Student: An arginine projects from a helix of the hydrogenase maturation factor HypA from Frankiaceae, beside an exposed strand. A nanobody is modelled against that surface.

The target is: MHEMGVTTEIVERVSDRLASAAPPGAKVAAVRLEIGRLSGYTAESVRGCFELAAAGTPLEGARLDVTEPAGHGTCRTCGHAVDVADPLATCPSCGGTDLMVQDGQQLRVLGVELAPDAPAANRAGSG

The starting nanobody is: EVQLVESGGGVVQPGGSLRLSCVASRIVSRLNPRAWYRQTPGNQRDWLATIESDGITFYADSVKGRFTVSRDNAKNTVYLQMNSLRPEDTALYYCRDNKYDYWGQGTLVTVSS

Predicted complex (target, then binder):
């Protein structure tokens, strides 16, 4: 449910910005997406939704290049910094479970790579 | 009173790197999208990349993988990191404010051995 909704929003946002960011008629080859490991989304689930949401848009057929960074946190028990890779993470220093998470919940577009312009009206004539 | 000033151009050998800067005056909103273009003699300006206020980047196919645009909103500055430069990258490089369609004066990049 939330994957399709958020993915549709991403496609709409990129499509809207494409019109002012790049020359007219631009097609998208790839979208670079950051999915924090604590976001509740996975690359696999978002890619499936992206293929469906992108159909009929300038993003149709585009590759989704995903990174999934761990969150940064602090253990409230011992005070040490902790990389938080999933919601069940524990402090590697003391084994504590009370982690103050500072990031890792993000879902954001990092960038867009455009495709080369397709040859226009005379493609059939060239054979 | 709006000014965009490009800098960082110069002469480099093929395979080399340069980092261009585009500084904007306080009147130009740090939240406006910025774009990089380049121009060779006798040709139109070619769009290279755009960076949105939130950091989302758009790249032309011709420069993807070699050029990276970034921004530092505190300094009202946009950068173009150019790697693996080729002789065909020789051009006058321009910065543009996409909302108000303001252009800088350009900074020359020459790639030759």
């Amino acid at each position: 449910m939330h994957e399709m909704g958020v993915t549709t929003e991403i496609v709409e946002r990129v499509s809207d910005r494409l019109a002012s960011a790049a020359p007219p008629g631009a097609k998208v080859a790839a979208v670079r997406l950051e999915i924090g490991r604590l976001s509740g989304y996975t690359a696999e689930s978002v890619r499936g939704c992206f293929e469906l949401a992108a159909a009929g848009t300038p993003l149709e057929g585009a590759r989704l290049d995903v990174t999934e960074p761990a969150g940064h946190g602090t253990c409230r028990t011992c005070g040490h910094a902790v990389d938080v890779a999933d919601p069940l993470a524990t402090c590697p220093s003391c084994g504590g479970t009370d982690l103050m998470v500072q990031d890792g919940q993000q879902l954001r577009v990092l960038g867009v790579e455009l495709a080369p312009d397709a040859p226009a009206a005379n493609r059939a004539g060239s054979g | 009173e709006v000014q965009l000033v490009e800098s960082g151009g110069g002469v480099v050998q093929p395979g080399g790197s340069l980092r261009l800067s585009c500084v904007a005056s306080r009147i130009v909103s740090r939240l406006n999208p910025r774009a990089w273009y380049r121009q060779t003699p006798g040709n139109q300006r070619d769009w290279l990349a755009t960076i949105e206020s939130d950091g989302i980047t758009f790249y032309a196919d011709s420069v993807k993988g070699r050029f990276t645009v970034s921004r530092d909103n505190a300094k009202n500055t946009v950068y173009l990191q150019m790697n693996s430069l080729r002789p065909e990258d020789t051009a006058l490089y321009y910065c543009r404010d996409n909302k108000y369609d303001y252009w800088g004066q350009g900074t020359l990049v020459t790639v030759s051995s």

How do they meet?

Tutor: That arginine is the target's Arg17, numbering each chain sequentially rather than by an antibody scheme. The binder's CDR2 meets it with Glu52, Asp54 and Phe58, while Thr57 and Tyr59 pair their backbone with the target strand from Leu110 to Leu114. Binder Trp47 and Thr50 hydrogen bond to the backbone of target Ala21. Every structure and effect here comes from a model's assessment of the interface, with nothing measured.

Student: What does Thr50Ile + Ile56Tyr do to the binder?

Tutor: Predicted affinity decreases sharply, and the model cannot place the mutant reliably. Isoleucine lacks the hydroxyl that Thr50 can offer target Ala21, and tyrosine may crowd the spot where Ile56 rests on target Val109. Either edit could be responsible.

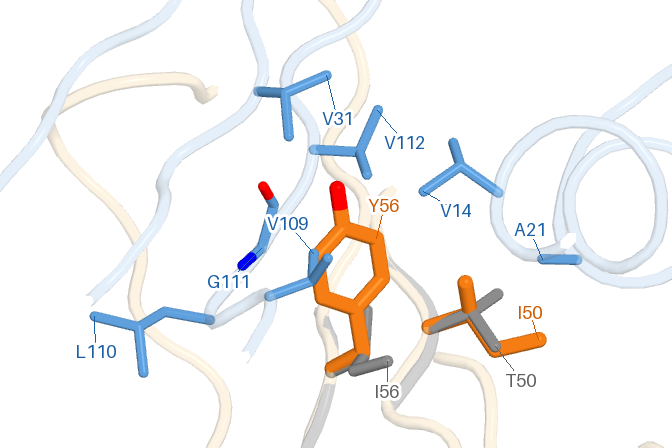
Thr50Ile + Ile56Tyr near target Ala21 and Val109, with old side chains gray, new ones orange and target residues blue. Each close-up shows one of several predicted models, with close polar atoms joined by dashes; a bond that most other predictions lack is treated as absent in the text.

Student: And Asp54Glu, in CDR2?

Tutor: It is predicted to stabilize the complex. Asp54 forms a salt bridge with target Arg17; glutamate, one carbon longer, bridges to both Arg17 and Arg13 and also packs against Arg17. That reach plausibly helps. Binder Asn98 gains a hydrogen bond to the backbone of target Ser20, although Thr57 loses its backbone pairing with target Leu110. This becomes the current lead.

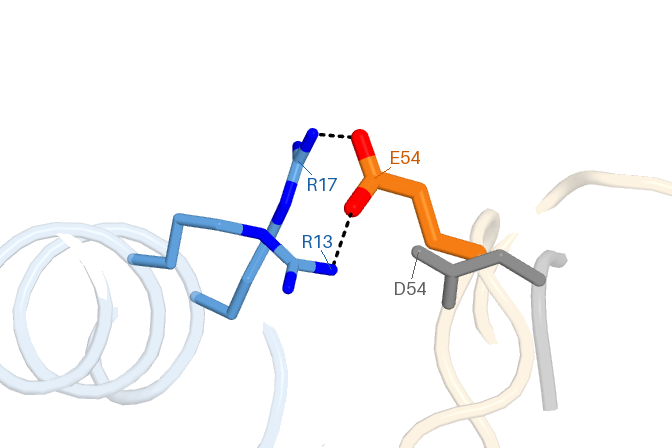
Asp54Glu with target Arg13 and Arg17.

Student: What about Ser53Asp, next door?

Tutor: The mutant is expected to be a weaker binder. Ser53 only grazes target Arg17, whereas aspartate makes a salt bridge with it, so the contacts don't explain the decline. Perhaps another acid between binder Glu52 and Glu54 concentrates too much negative charge.

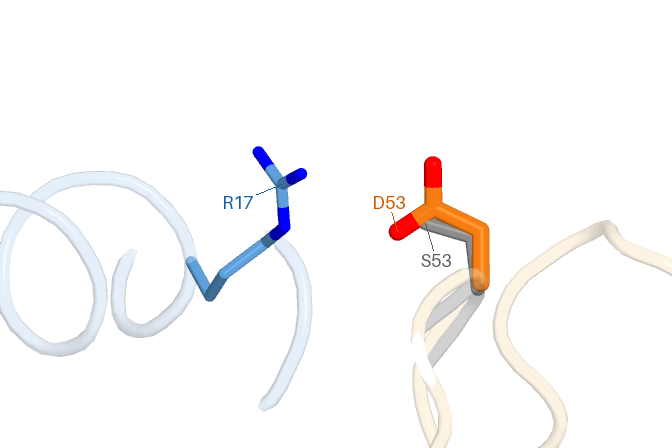
Ser53Asp beside target Arg17.

Student: How does Thr57Tyr fare?

Tutor: It is far inferior by the score, with no dependable binding arrangement. Thr57 hydrogen bonds to the backbone of target Leu110 and pairs with Val112. Threonine favors strand geometry, and replacing it may unsettle that pairing in this particular version of the loop.

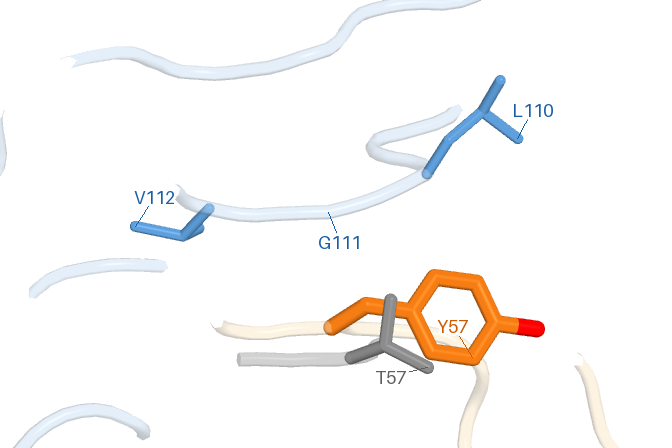
Thr57Tyr along target Leu110, Gly111 and Val112.

Student: What happens with Thr50Ser?

Tutor: Predicted affinity is about unchanged. Serine keeps the hydrogen bond and packing with target Ala21, suggesting that threonine's methyl group is dispensable. Binder Pro33 gains packing on target Ser20 and binder Lys64 a salt bridge with target Glu113, while Trp47 loses its bond to Ala21. The current lead keeps Thr50.

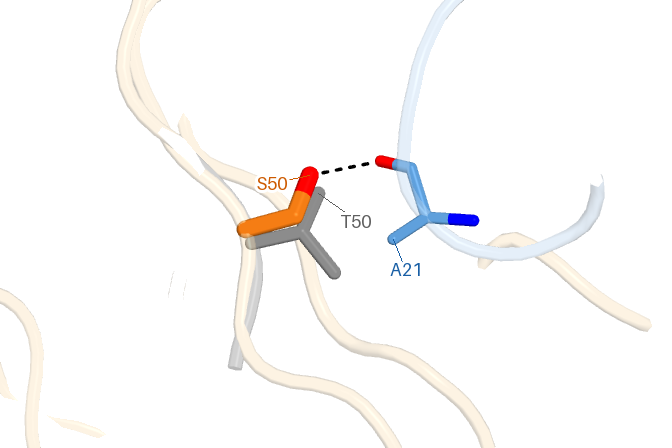
Thr50Ser next to target Ala21.

Student: And Ile56Phe + Tyr59Leu?

Tutor: Together they are predicted to destabilize the complex severely, leaving its geometry uncertain. Ile56 lies against target Val109, and Tyr59 pairs with target Val112 and Leu114. Leucine can make the same backbone bonds, so I suspect the ring at 56, but the edits aren't separated.

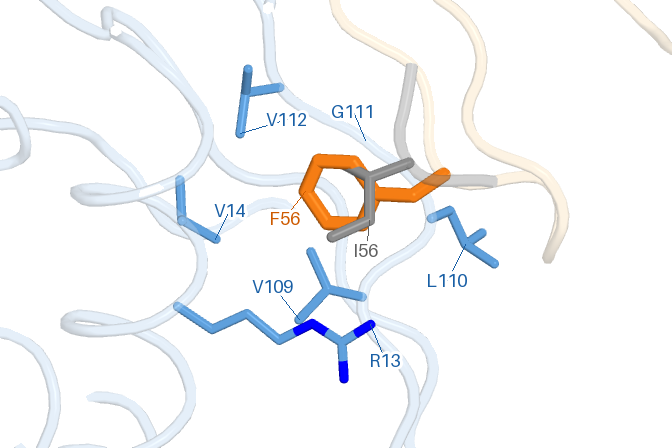
Ile56Phe near target Val109 and Val112.

Student: What comes of Pro33Ala + Ser53Asn + Phe58Trp + Tyr59His?

Tutor: The mutant is level with the current lead by the score and isn't kept. Trp58 retains phenylalanine's packing on target Arg17, Leu18, Ala21 and Val112 and adds Val14. His59 preserves the strand pairing, while Ala33 and Asn53 make no lasting contact. Binder Glu54 loses its bridge to target Arg13 and its packing on Arg17, and Thr57 its bond to target Leu110, so gains and losses may cancel.

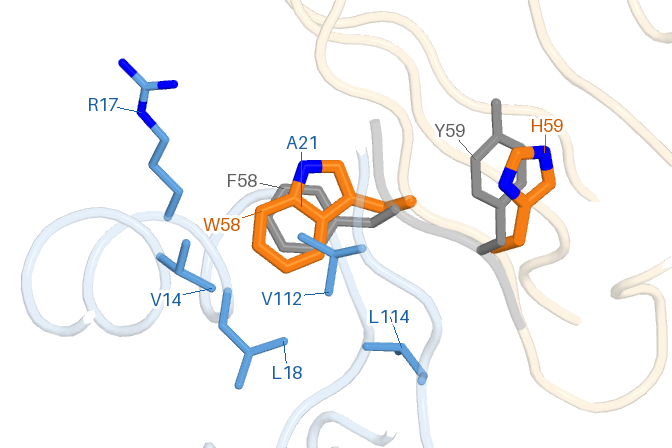
Phe58Trp + Tyr59His with target Val14, Arg17, Leu18, Ala21, Val112 and Leu114.

Student: And Glu54Asp + Ile56Val + Phe58Ile + Tyr59His?

Tutor: This set is predicted to diminish binding greatly, and no trustworthy complex emerges. Asp54 and His59 each appear in designs that dock, which casts suspicion on the smaller side chains at 56 and 58. They may underfill the nonpolar surface around target Val109, Leu18 and Val112.

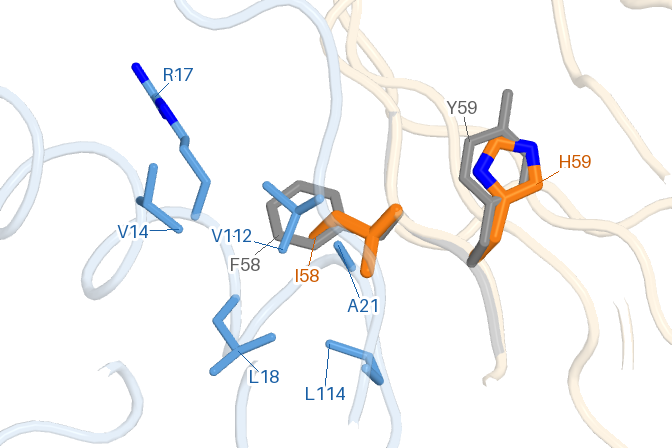
Phe58Ile + Tyr59His near target Leu18, Val112 and Leu114.

Student: What about Pro33Gly + Glu52Asn + Ser53Pro + Thr57Asn?

Tutor: Expect a much weaker binder, which the model cannot position with confidence. Glu52 packs on target Arg17 and forms a salt bridge that neutral asparagine cannot. Glycine and proline also alter backbone flexibility, and Asn57 changes a strand-pairing residue, so no single cause stands out.

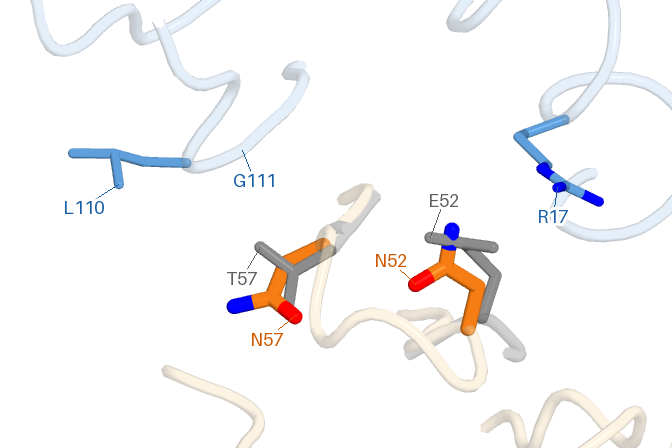
Glu52Asn + Thr57Asn near target Arg17, Leu110 and Gly111.

Student: How about Arg34Phe + Glu52Leu + Glu54Asp + Asp101Glu?

Tutor: Predicted affinity decreases steeply, with no settled docking. Binder Arg34 in CDR1 and Asp101 in CDR3 have no consistent target contact to lose. Leucine removes a charge facing target Arg17, and Asp54 shortens the acid that reaches Arg13. Weaker charge pairing is plausible, though unproven in this mixture.

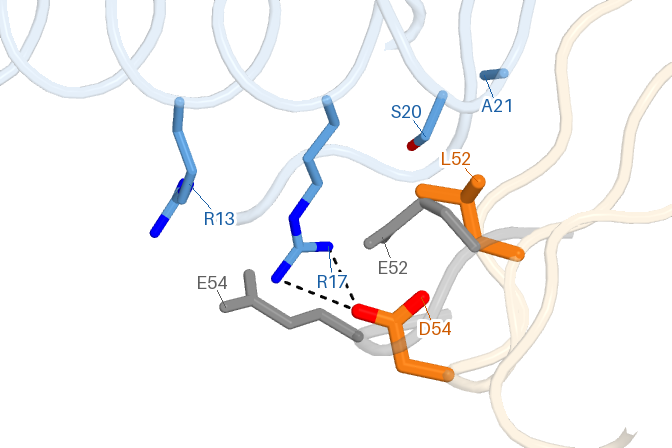
Glu52Leu + Glu54Asp with target Arg13 and Arg17.

Student: What does Glu52Ser do alone?

Tutor: It is predicted to destabilize the complex badly, and the binding mode becomes unclear. Serine is short and neutral, so it cannot replace glutamate's salt bridge to target Arg17. This isolates position 52 and suggests that the acid at 54 cannot compensate.

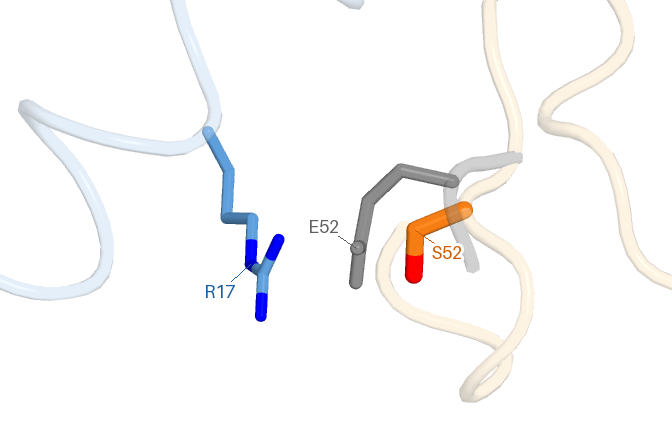
Glu52Ser facing target Arg17.

Student: And Thr50Asp?

Tutor: That mutant is far inferior by the score and lacks a reliable placement. Threonine and serine can both donate a hydrogen bond to the backbone carbonyl of target Ala21. Charged aspartate cannot, and it would probably be repelled by that oxygen.

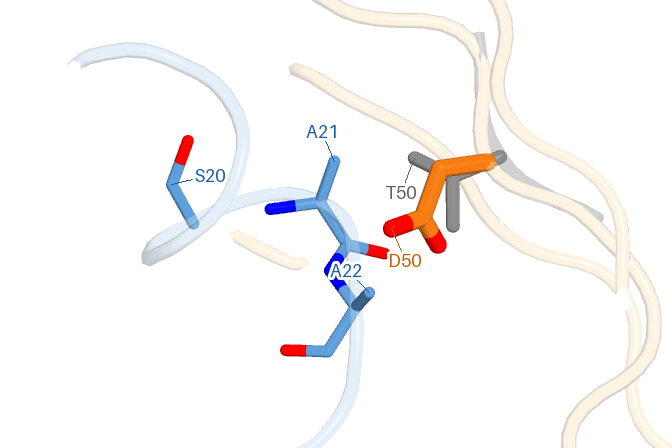
Thr50Asp near target Ser20, Ala21 and Ala22.

Student: What about Pro33His, in CDR1?

Tutor: It is predicted to diminish binding. Proline hardly reaches target Ser20, whereas histidine hydrogen bonds to it and packs on Ser20 and Ala21. Binder Thr57 also regains its pairing with target Leu110. However, binder Trp47 loses its bond to Ala21. Thr50Ser loses that too without penalty, so the contacts leave this result unexplained.

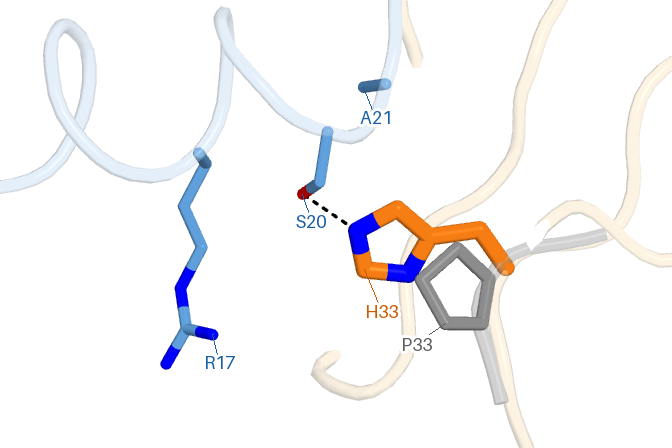
Pro33His beside target Arg17, Ser20 and Ala21.

Student: And Ile56Tyr + Asn98Ser?

Tutor: Predicted affinity decreases drastically, and the model finds no convincing fit. Serine may be too short for Asn98's bond to the backbone of target Ser20. Every mutant with a ring at 56 has fared poorly, hinting at limited room by target Val109, though each carries another edit.

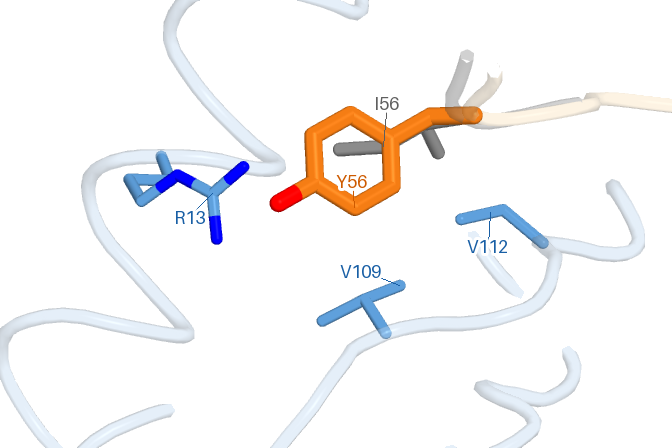
Ile56Tyr near target Arg13, Val109 and Val112.

Student: Does Glu52Gln + Ser53Asp change anything?

Tutor: It is expected to be a far weaker binder, with no credible pose. Glutamine keeps glutamate's shape but loses the charge that pairs with target Arg17. Asp53 alone costs less, so the acid apparently cannot just move one position along.

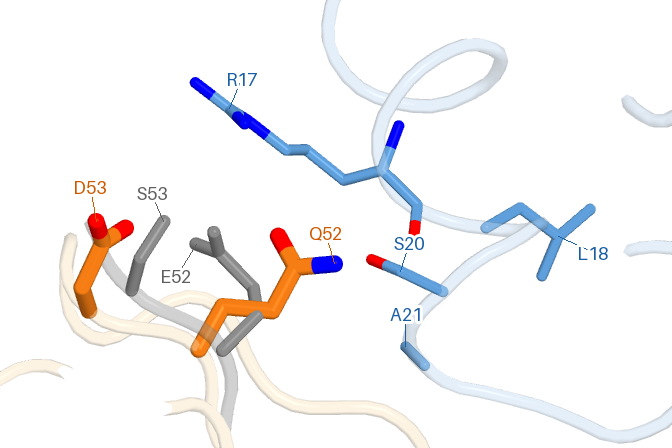
Glu52Gln + Ser53Asp near target Arg17, Ser20 and Ala21.

Student: What happens with Ser53Trp + Tyr59Met?

Tutor: The pair is predicted to boost binding and becomes the current lead. Tryptophan packs against target Arg17, which serine only brushes, and aromatic rings generally suit arginine's flat, charged end. Met59 keeps the backbone pairing with target Val112 and Leu114. Binder Thr57 trades its side-chain bond to target Leu110 for backbone pairing. This comparison can't divide the credit.

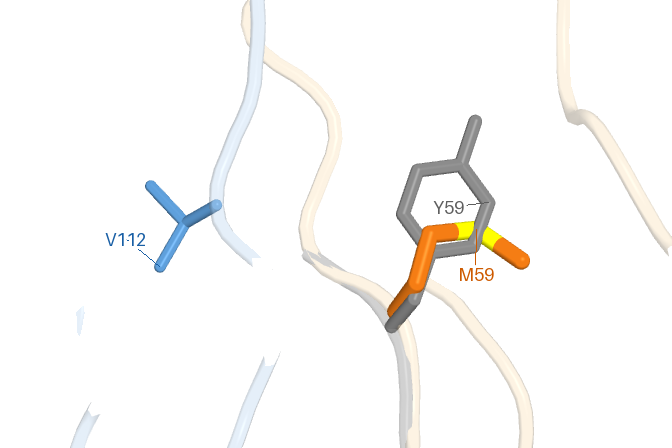
Tyr59Met beside target Val112.

Student: And Met59Tyr, keeping Trp53?

Tutor: The reversal is predicted to destabilize the complex greatly, leaving no well-defined arrangement. Methionine therefore matters in this background, and Trp53 alone doesn't deliver the gain. Both methionine and tyrosine pair with target Val112 and Leu114 through their backbone in other designs, so the contacts don't reveal why.

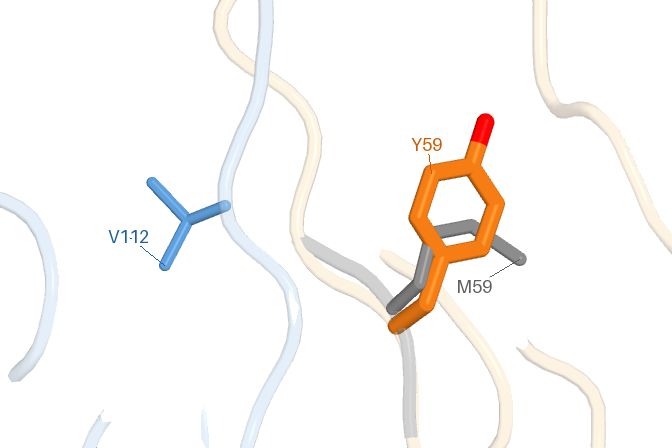
Met59Tyr beside target Val112.

Student: What about Phe58Tyr?

Tutor: Predicted affinity decreases markedly, and the docking becomes doubtful. Phe58 nestles among target Leu18, Ala21, Val112 and the stem of Arg17. Since tryptophan fits there in another mutant, bulk seems less likely to be the problem than burying a hydroxyl without a partner.

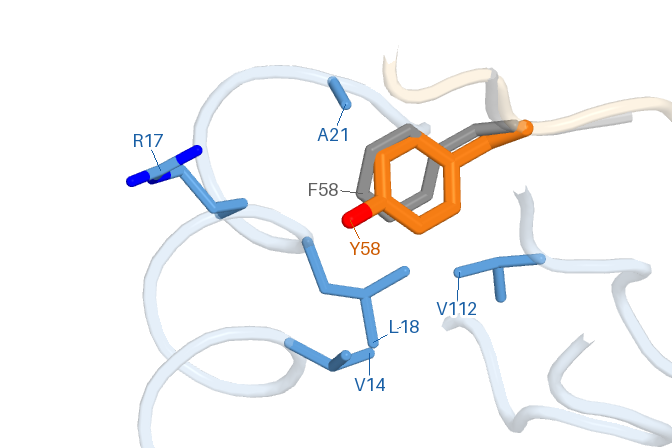
Phe58Tyr among target Val14, Arg17, Leu18, Ala21 and Val112.

Student: And Glu52Asp + Glu54Asp + Thr57Tyr + Tyr100Thr?

Tutor: This mutant is superior by the score and becomes the current lead. Both shortened acids keep salt bridges to target Arg17, and Asp52 packs against it too. Tyr57 gives up threonine's hydrogen bond to target Arg32 but retains the pairing with Leu110 and Val112 and adds packing on Leu110 and Gly111. Binder Asp61 gains contact with target Ala115, while position 100 stays without steady contact. Thr57Tyr alone fares poorly in an earlier lead, so its effect appears to depend on context, and no single edit earns the credit.

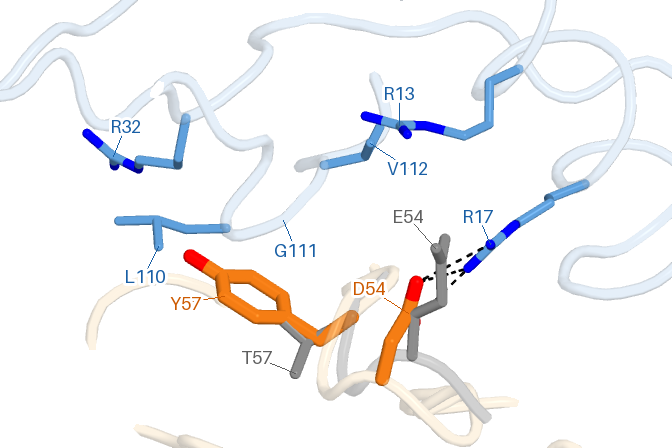
Thr57Tyr + Glu54Asp with target Arg17, Arg32, Leu110, Gly111 and Val112.

Student: Which design is best overall?

Tutor: That last mutant, which has a confidently modelled interface and is expected to be a much stronger binder than the start. It carries Glu52Asp + Ser53Trp + Thr57Tyr + Tyr59Met + Tyr100Thr, with position 54 back at aspartate.

Its sequence is: EVQLVESGGGVVQPGGSLRLSCVASRIVSRLNPRAWYRQTPGNQRDWLATIDWDGIYFMADSVKGRFTVSRDNAKNTVYLQMNSLRPEDTALYYCRDNKTDYWGQGTLVTVSS

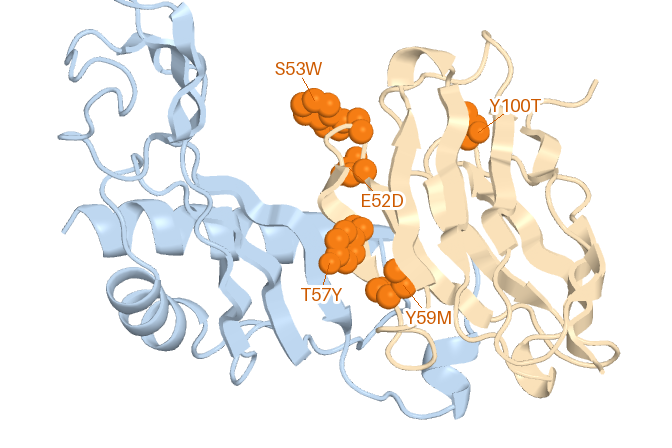
The whole final complex, with the target pale blue, the binder pale orange and side chains differing from the start as orange spheres.

Student: So what does this target want from a binder?

Tutor: The predictions favor acids at binder positions 52 and 54 facing target Arg17, with the preferred length depending on the surrounding sequence. They favor phenylalanine, or possibly tryptophan, at 58 in the nonpolar patch between helix and strand, and isoleucine at 56 against target Val109. A small hydroxyl side chain at 50 suits target Ala21, with binder Trp47 packing alongside.

Binder positions 57 and 59 hold the target strand through backbone bonds, yet their side chains matter in combination: Met59 is favored alongside Trp53, and Tyr57 only with its accompanying edits.

The predictions argue against neutralizing 52, putting aspartate at 50 or 53, histidine at 33 or tyrosine at 58 and, less certainly, placing a ring at 56 or shrinking 58. An added contact alone is no assurance of higher predicted affinity.